The site on this target, an ant venom allergen Sol i 2/4 domain-containing protein from Formicinae, posed a problem of mixed chemistry. Its helices and loops set hydrophobic side chains among acidic and basic ones, so an antibody Fv had to cover nonpolar surface while accommodating the charges around it.

Target sequence: MKNLLLVACLLTISFASDPAKVKKFYDSIDTCVQELHTPGVPKKSPLNIEQYTPDIVLCSLHKHDMIDEQGLIIKEKLFENFDNIISDETKLRQAKEIISMCIEQAYQSPVSNYEKTMAVINCGTRVIDLFEKPQ

Starting Fv: VH: DVQLVESGGGLVQPGGSRKLSCAASGFALVLYDNHWVRQAPEKGLEWVAYIQRYPSNTYYADTVKGRFTISRDNPKNTLFLQMTSLRSEDTAMYYCARATRDKSGLLNGMDVWGAGTTVTVSS VL: DIQLTQSPASLAVSLGQRVTISCRASESLLYEGTNFLQWYQQKPGQPPKLLIYAASNLHSGVPARFSGSGSGTDFSLNIHPVEEDDIAMYFCQQTAQLPLTFGGGTKLEIK

A model of the two together, with the target as the first chain:
């Protein structure tokens, strides 16, 4: 009988976070913060929750092509990015559940695309706490 | 298709006020840097103001600083230029334009322009 | 402020000839390997249209007979072969620092 447990372990290993993509995510946050403070003068500061303003999050999503031309979040690309930057399967499932709920709630209102996107960002900000930290 | 449409121009007396609008369609304004550029009759192009895509910092040419205010209504996808204390030197065609940034976050070219709206400041 | 000086102010050429328009910046426009200089075409009664960005990159939909060259403080726009549709004003623009500035323009006419 073939060992199904071995196959499951290999699949779990293949879903581990990608350090290069984790670094790319945090670098984009630093680039977005730099755009706030004047081009060519980067701010060196530790990342913390207070640096994830809705505008900084929108900037990062846009730089990763997770916003379409109409200004809406592309759920598939956001979830694909989560697969690369969240290694814990429980945290990964939790992040996708939180974002799915945020999107459902935002899209029930007859508001502009900008307001839908900002509502999802504000609702889902705590998902950032589930990400792998840079090395 | 992507489009920018200016409105709100016209004749105004010196010292007067006027608010220009620029309606965008086919794209979300907040994803781009948004500019006002003007062109006086028989003259070249003069950058007036811009509002950064995010965060929405504003910047002005010295010739208009303190008198003009650029703003953006993201839900309505509309850019504005509030002009006050108008002078004869402000007589021009006013264009709105969008611009992108390179991957390093430095400003790039203005790839979409509106057709413009004329402001004439005359007594 | 960065001043952009264009030359010539105007020129007239025959169809099929080459045009070279110069733009000189009072300060270098080169940052991290990129030259922050654009070229625009403005036909009578129309808004400006982007031709070239970052000194030498052709904007989408612009004919290959347009090209840009130069680095630092000295830049050129080339048009070859010149066609009837090229009658316009041409402006350079820098985006390296605020305030953003344009050159004084070059008027191209066909003989």
């Amino acid at each position: 009988m073939k060992n199904l447990l071995l196959v499951a372990c290999l699949l779990t290993i293949s879903f581990a976070s990608d350090p290069a993509k984790v670094k790319k995510f945090y670098d984009s946050i630093d680039t977005c913060v730099q755009e706030l403070h004047t081009p060519g003068v980067p701010k060196k500061s530790p990342l913390n929750i207070e640096q994830y303003t809705p505008d900084i999050v929108l900037c990062s999503l846009h730089k990763h092509d997770m916003i379409d031309e109409q200004g809406l979040i592309i759920k598939e690309k956001l979830f694909e990015n989560f697969d690369n930057i969240i290694s814990d399967e429980t945290k990964l499932r939790q992040a996708k559940e939180i974002i799915s709920m945020c999107i459902e709630q935002a899209y029930q209102s007859p508001v502009s695309n900008y307001e839908k996107t900002m509502a999802v960002i504000n609702c889902g900000t705590r998902v950032i706490d589930l990400f792998e930290k840079p090395q | 298709d992507v489009q920018l449409v200016e409105s709100g121009g016209g004749l105004v007396q010196p010292g007067g006020s006027r608010k220009l609008s620029c309606a965008a369609s086919g794209f979300a304004l907040v994803l781009y840097d948004n500019h006002w550029v003007r062109q006086a009759p028989e003259k070249g192009l003069e950058w007036v103001a811009y509002i950064q895509r995010y965060p929405s910092n504003t910047y002005y040419a010295d010739t208009v600083k303190g008198r003009f205010t650029i703003s953006r209504d993201n839900p309505k996808n509309t850019l504005f230029l509030q002009m006050t204390s108008l002078r004869s030197e402000d007589t021009a065609m006013y264009y709105c334009a969008r611009a992108t940034r390179d991957k390093s976050g430095l400003l790039n070219g203005m790839d979409v322009w509106g057709a413009g709206t004329t402001v004439t400041v005359s007594s | 402020d960065i001043q952009l000086t264009q030359s010539p102010a105007s020129l007239a050429v025959s169809l099929g000839q080459r045009v070279t328009i110069s733009c000189r910046a009072s300060e270098s426009l080169l940052y991290e390997g990129t030259n922050f200089l654009q070229w625009y075409q403005q036909k009578p009664g129309q808004p400006p249209k982007l031709l070239i960005y970052a000194a030498s990159n052709l904007h989408s939909g612009v004919p290959a007979r347009f090209s840009g060259s130069g680095s630092g403080t000295d830049f050129s726009l080339n048009i070859h072969p010149v066609e009837e549709d090229d009658i316009a004003m041409y402006f350079c623009q820098q985006t390296a620092q605020l305030p953003l500035t344009f050159g004084g323009g070059t008027k191209l006419e066909i003989k």

Every structure and binding effect described here was computed, and none was measured. Numbering is sequential along each chain; binder residues are marked VH or VL, and unmarked residues belong to the target.

At the start, CDR-H1 lay against Leu58, His62, Ile67, Glu69 and Tyr114, while CDR-H2 met Glu35, Leu36, Leu58, Cys59 and His62. Framework residues VH Asn74 and VH Pro75 rested on Tyr114, the latter also on Glu115. Each round altered the best design so far, the incumbent.

## Round 1

The changes were VH p.Leu31Ser + p.Tyr54Ser + p.Leu106Ile. VH Leu31 had packed against His62 and Ile67, and VH Tyr54 against Leu58, Cys59 and His62, also hydrogen-bonding to that histidine. VH Leu106 had no stable contact. The variant was predicted to bind far less strongly and was dropped. It could not be placed reliably on the target, perhaps because two small serines left the surface around His62 uncovered.

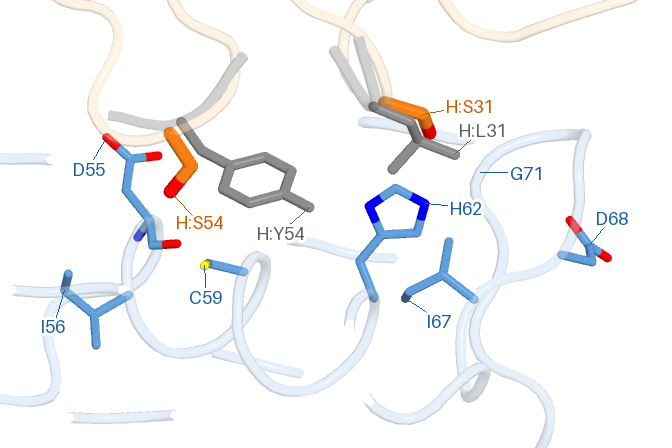
VH p.Leu31Ser + p.Tyr54Ser overlaid on the earlier pose near Cys59, His62 and Ile67, with old side chains gray, new ones orange and target residues blue. Throughout, dashed lines are the polar contacts of just the one model drawn; the text counts only contacts that most of the models share.

## Round 2

VH p.Pro55Thr + VL p.Phe36Leu replaced a CDR-H2 proline touching the target's Leu36 and a CDR-L1 phenylalanine with no lasting contact. Taken together, they appeared to favor modelled binding greatly, and this became the incumbent. The pose shifted: VH Thr55 reached both Leu36 and Asp55, and VL Leu36 met Pro42. VH Gln52 and VH Tyr54 also settled against the target's Leu36, and the VH Gly26 backbone hydrogen-bonded to Gln70. Better overall seating probably helped, though neither change could be credited alone.

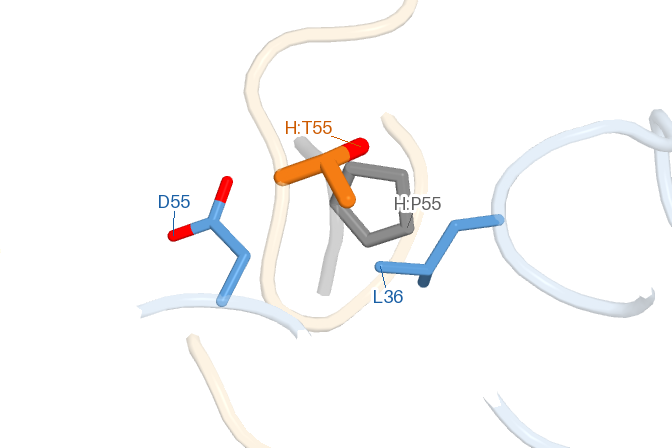
VH p.Pro55Thr beside the target's Leu36 and Asp55.

## Round 3

VH p.Leu31Tyr + p.Arg101Pro altered the leucine on His62 and Ile67 and a CDR-H3 arginine salt-bridged to Glu35. Relative to the incumbent, the pair was predicted to be detrimental and was discarded. VH Tyr31 added Leu58, but VH Pro101 lost Glu35 and the pose moved. The backbone hydrogen bonds from VH Gly26 to Gln70 and VH Ala28 to Glu69 vanished, as did VH Val30 packing on Leu58. The larger ring may have displaced CDR-H1.

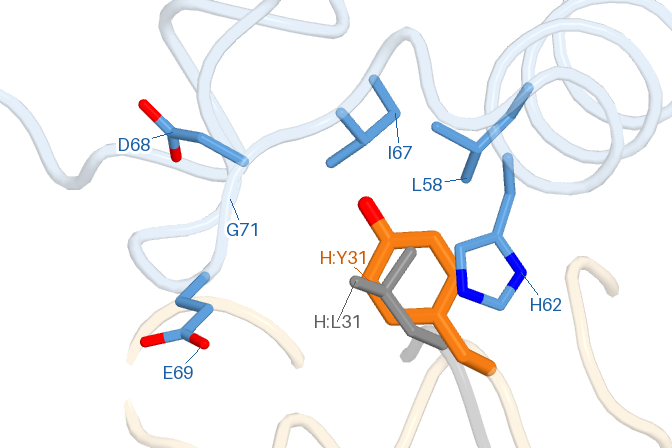
VH p.Leu31Tyr among Leu58, His62, Ile67 and Glu69.

## Round 4

VH p.Tyr54Asn + p.Arg98Phe + p.Arg101Gln replaced the tyrosine spanning Leu36, Leu58, Cys59 and His62, an arginine grazing Glu69, and the arginine paired with Glu35. This binder was a far weaker predicted hit than the incumbent, which stayed. No dependable pose emerged. Losing both an aromatic ring and positive charge near glutamates could explain that, but the effects were inseparable.

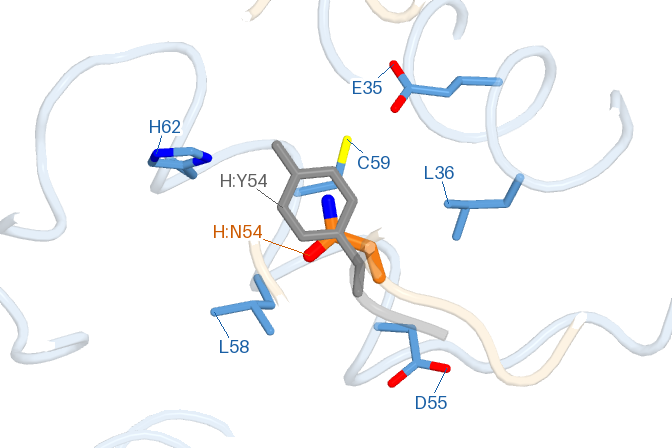
VH p.Tyr54Asn overlaid on the earlier pose, with Leu36, Leu58, Cys59 and His62.

## Round 5

VH p.Gln52Asp + p.Thr55Gly + p.Ser56Asp reworked CDR-H2. VH Gln52 had hydrogen-bonded to the Glu35 and Thr38 backbones and touched Leu36; VH Thr55 had covered Leu36 and Asp55; VH Ser56 had no regular partner. With these in place, the binder fell far short of the incumbent in the prediction and was set aside.

VH Asp52 only brushed Leu36, VH Gly55 lost contact, and VH Asp56 sat near Asp55. In the shifted pose, VH Tyr54 gained Asp55 but lost Cys59 and its hydrogen bond to His62. Carboxylates probably suited this acidic neighborhood poorly.

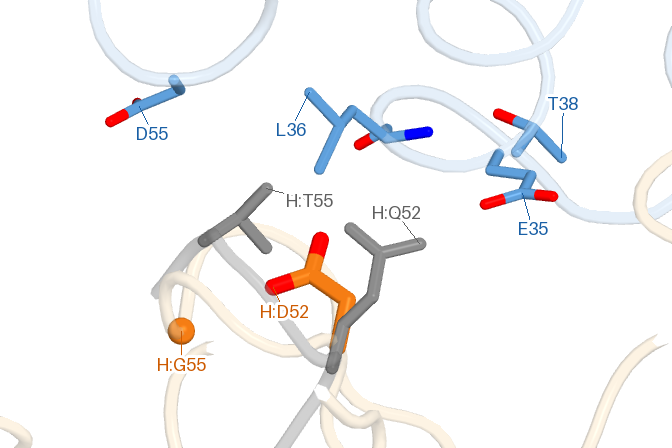
VH p.Gln52Asp + p.Thr55Gly near Glu35, Leu36, Thr38 and Asp55.

## Round 6

VH p.Thr55Gly alone removed the side chain lying on Leu36 and Asp55. The modelled binder plausibly bound about the same, and the incumbent was retained. Glycine made no steady contact and VH Tyr54 left Cys59, but VH Leu31 gained Leu58 and VH Tyr32 gained His62. The threonine's contacts thus seemed dispensable, which pointed to the aspartates in round 5.

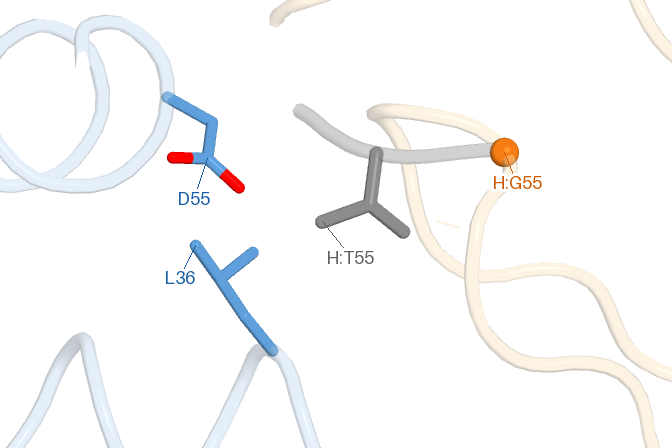
VH p.Thr55Gly with the target's Leu36 and Asp55.

## Round 7

VH p.Arg53Pro + p.Arg101Met + VL p.Ser28Gly removed two arginines salt-bridged to Glu35 and a serine without stable contacts. VH Arg53 had also been close to Lys63. The variant was expected to bind about as strongly and was not adopted. VH Pro53 merely grazed Leu36, VH Met101 grazed Glu35, and VL Gly28 found no partner. Perhaps the salt bridges contributed little, or relief from Lys63 repulsion offset their loss.

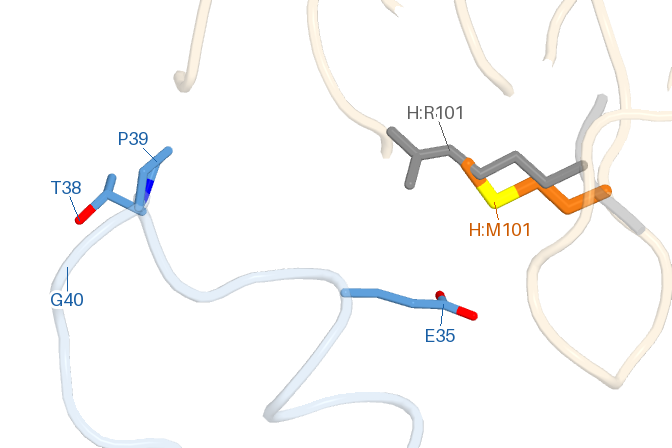
VH p.Arg101Met near Glu35, Thr38, Pro39 and Gly40.

## Round 8

VH p.Phe27Leu shrank a CDR-H1 residue that only skimmed Glu69 and Gln70. On its own, it appeared to disfavor predicted binding and was rejected. The leucine still brushed Glu69, and VH Leu31 gained Leu58, but VH Gly26 lost its hydrogen bond to Gln70. The phenylalanine may have held the loop in shape for that bond.

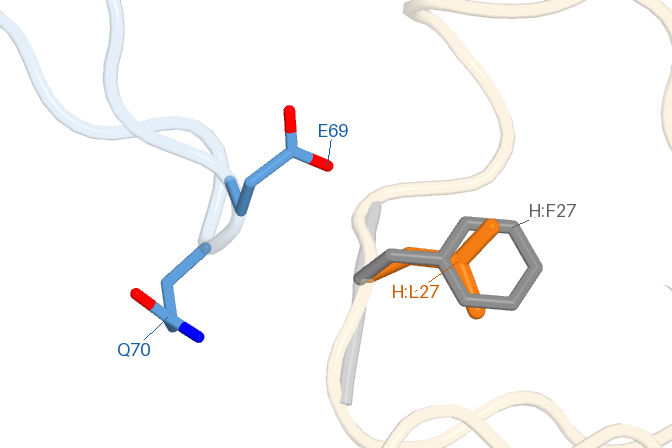
VH p.Phe27Leu next to Glu69 and Gln70.

## Round 9

VH p.Tyr54Asp put a carboxylate in place of the ring that contacted Leu36, Leu58, Cys59 and His62. It was computed to be severely detrimental relative to the incumbent and went no further. The binder had no reliable pose. A short, charged side chain presumably could not cover this largely nonpolar patch, flanked by Glu35 and Asp55.

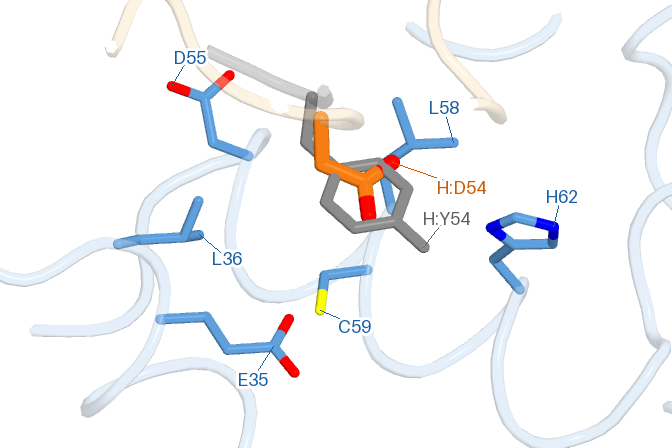
VH p.Tyr54Asp with Glu35, Leu36, Asp55, Leu58, Cys59 and His62.

## Round 10

VH p.Tyr54Met exchanged the same ring, with its hydrogen bond to His62, for a flexible nonpolar chain. The result was a much weaker predicted hit, so tyrosine stayed. Methionine packed against the same residues but made no hydrogen bond, and VH Arg101 lost Glu35. Since round 7 had tolerated losing that salt bridge, the missing ring or hydroxyl was the likelier cause.

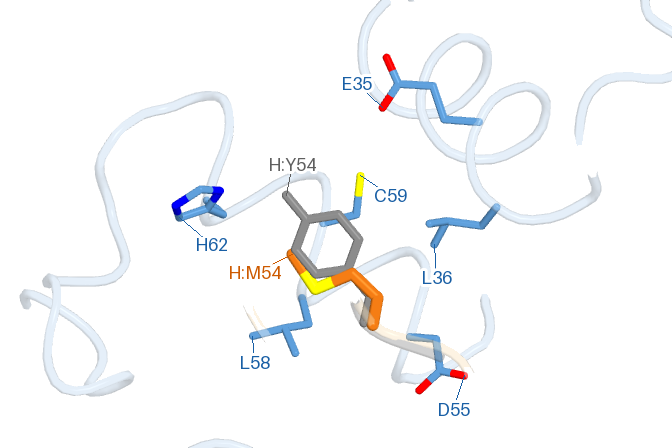
VH p.Tyr54Met among Leu36, Leu58, Cys59 and His62.

## Round 11

VH p.Leu31Asn + p.Leu107Asn made two leucines polar. The first had touched His62 and Ile67; the second, in CDR-H3, had packed against Gly40 and shared a backbone hydrogen bond with it. With both in place, the binder underperformed the incumbent in the prediction and was dropped. VH Asn31 kept only His62, VH Asn107 disengaged, and the pose shifted, breaking the CDR-H1 hydrogen bonds to Glu69 and Gln70. Either loss of nonpolar packing could have unsettled it.

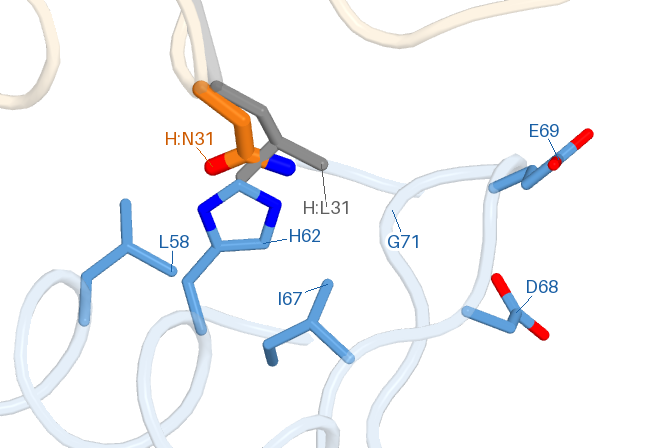
VH p.Leu31Asn near His62, Ile67 and Glu69.

## Round 12

VH p.Gln52Arg replaced the glutamine that touched Leu36 and hydrogen-bonded to the Glu35 and Thr38 backbones. The modelled binder plausibly bound better and became the incumbent. Arginine preserved those hydrogen bonds but gave up Leu36, while VH Arg101 stopped packing against Glu35. The contacts did not explain the gain, though a positively charged donor near Glu35 was chemically reasonable.

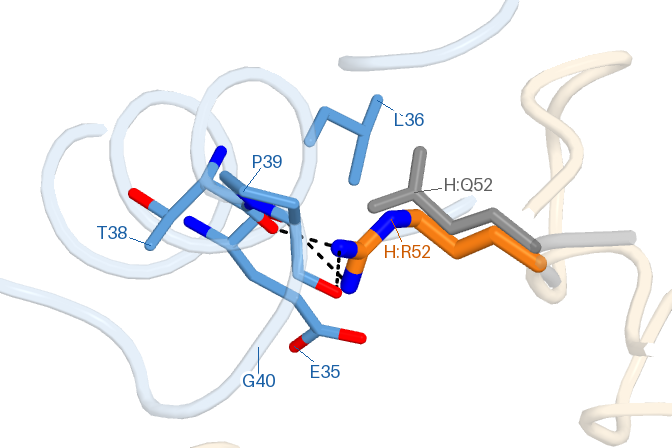
VH p.Gln52Arg beside Glu35, Leu36 and Thr38.

## Round 13

VH p.Leu106Glu charged a CDR-H3 position with no persistent target contact. The variant was predicted to bind about as strongly, and leucine was kept. Glutamate also found no partner, probably explaining the indifference, although VH Thr55 lost its contact with Asp55.

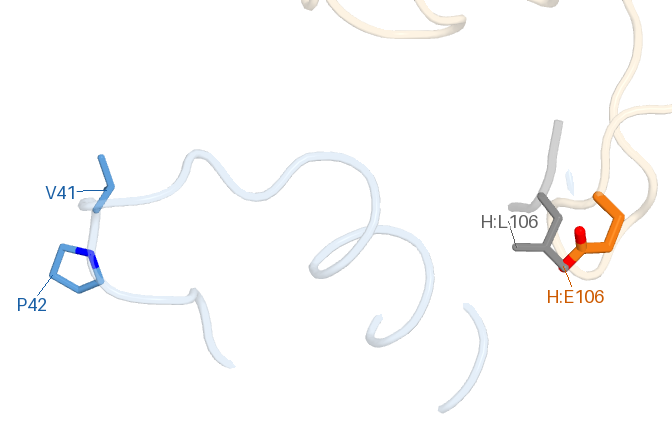
VH p.Leu106Glu with Val41 and Pro42.

## Round 14

VH p.Leu31Tyr + VL p.Ala96Leu enlarged the residue on His62 and Ile67 and a CDR-L3 alanine lacking steady contacts. Together they appeared to disfavor computed binding heavily and were not kept. VH Tyr31 added Leu58, VL Leu96 grazed Val41, and VH Tyr50 hydrogen-bonded to the Gly40 backbone. However, VH Gly26, VH Ala28 and VH Val30 lost the same contacts as in round 3. That recurrence implicated the tyrosine's bulk, although it was never tested alone.

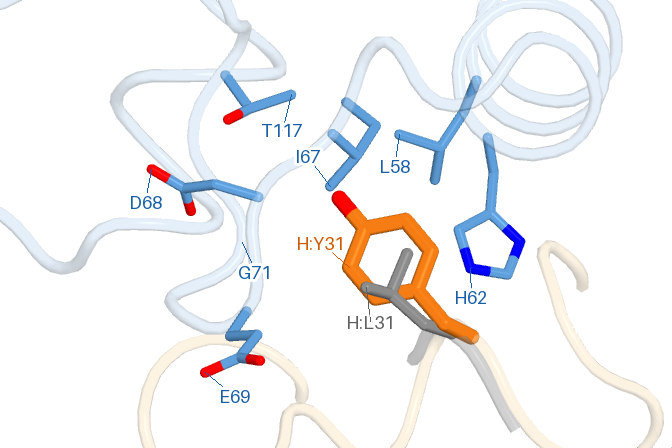
VH p.Leu31Tyr with Leu58, His62, Ile67 and Glu69.

## Round 15

VH p.Ser56Asp + p.Gly105Asn + VL p.Glu32Lys altered a CDR-H3 glycine that skimmed Glu35 and two residues without stable contacts. The set was predicted to be beneficial relative to the incumbent and replaced it. VH Asn105 and VH Tyr54 now packed against Glu35, while VH Asp56 and VL Lys32 made no steady contact. Closer enclosure of Glu35 may have helped, but no change was isolated. VH Asp56 was apparently tolerable here, leaving VH Asp52 the stronger suspect in round 5.

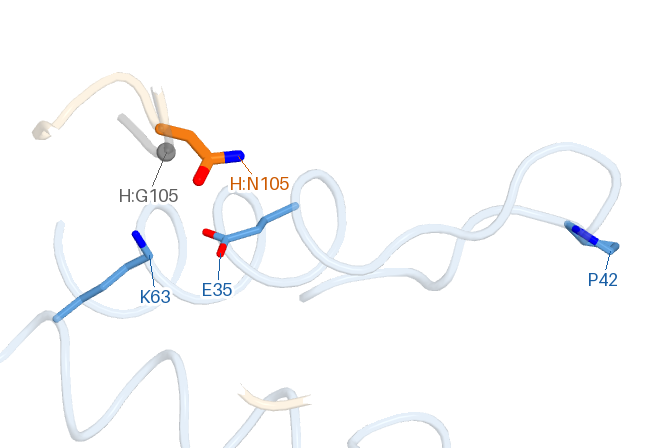
VH p.Gly105Asn with Glu35, Pro42 and Lys63.

## The resulting design

The round 15 design was the best overall, with a confidently modelled interface and far better predicted binding than the start. It carried VH p.Gln52Arg + p.Pro55Thr + p.Ser56Asp + p.Gly105Asn + VL p.Glu32Lys + p.Phe36Leu.

Final Fv: VH: DVQLVESGGGLVQPGGSRKLSCAASGFALVLYDNHWVRQAPEKGLEWVAYIRRYTDNTYYADTVKGRFTISRDNPKNTLFLQMTSLRSEDTAMYYCARATRDKSNLLNGMDVWGAGTTVTVSS VL: DIQLTQSPASLAVSLGQRVTISCRASESLLYKGTNLLQWYQQKPGQPPKLLIYAASNLHSGVPARFSGSGSGTDFSLNIHPVEEDDIAMYFCQQTAQLPLTFGGGTKLEIK

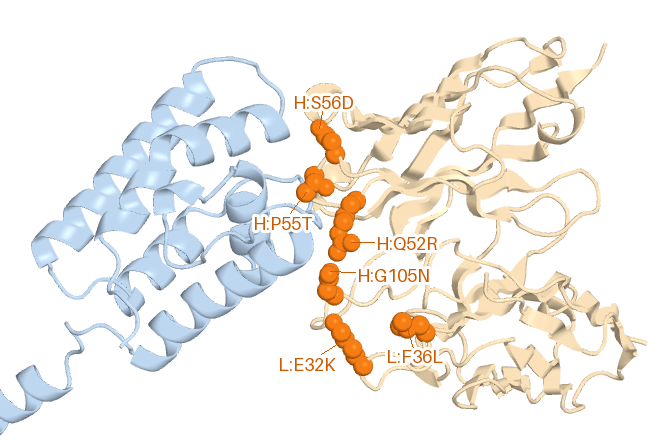
The final complex, with the target pale blue, the binder pale orange and side chains differing from the start as orange spheres.

The predictions favored tyrosine at VH 54, covering Leu36, Leu58 and Cys59 and hydrogen-bonding to His62; even methionine was a poor substitute. They favored a medium-sized hydrophobe, leucine, at VH 31 against His62 and Ile67, and phenylalanine at VH 27, apparently preserving CDR-H1 hydrogen bonding to the Glu69–Gln70 loop. At VH 52 they favored arginine, which in the final model joined VH Arg53 in salt-bridging Glu35. VH Val30, VH Asn74 and VH Pro75 covered Tyr114 but were never varied, while VH 55 accepted threonine or glycine and VH 106 tolerated a charge.

The predictions argued against replacing VH Tyr54 and, less directly, against bulky or small polar residues at VH 31 and an acid at VH 52. Extra contacts did not compensate when the CDR-H1 backbone lost its hold on Glu69 and Gln70.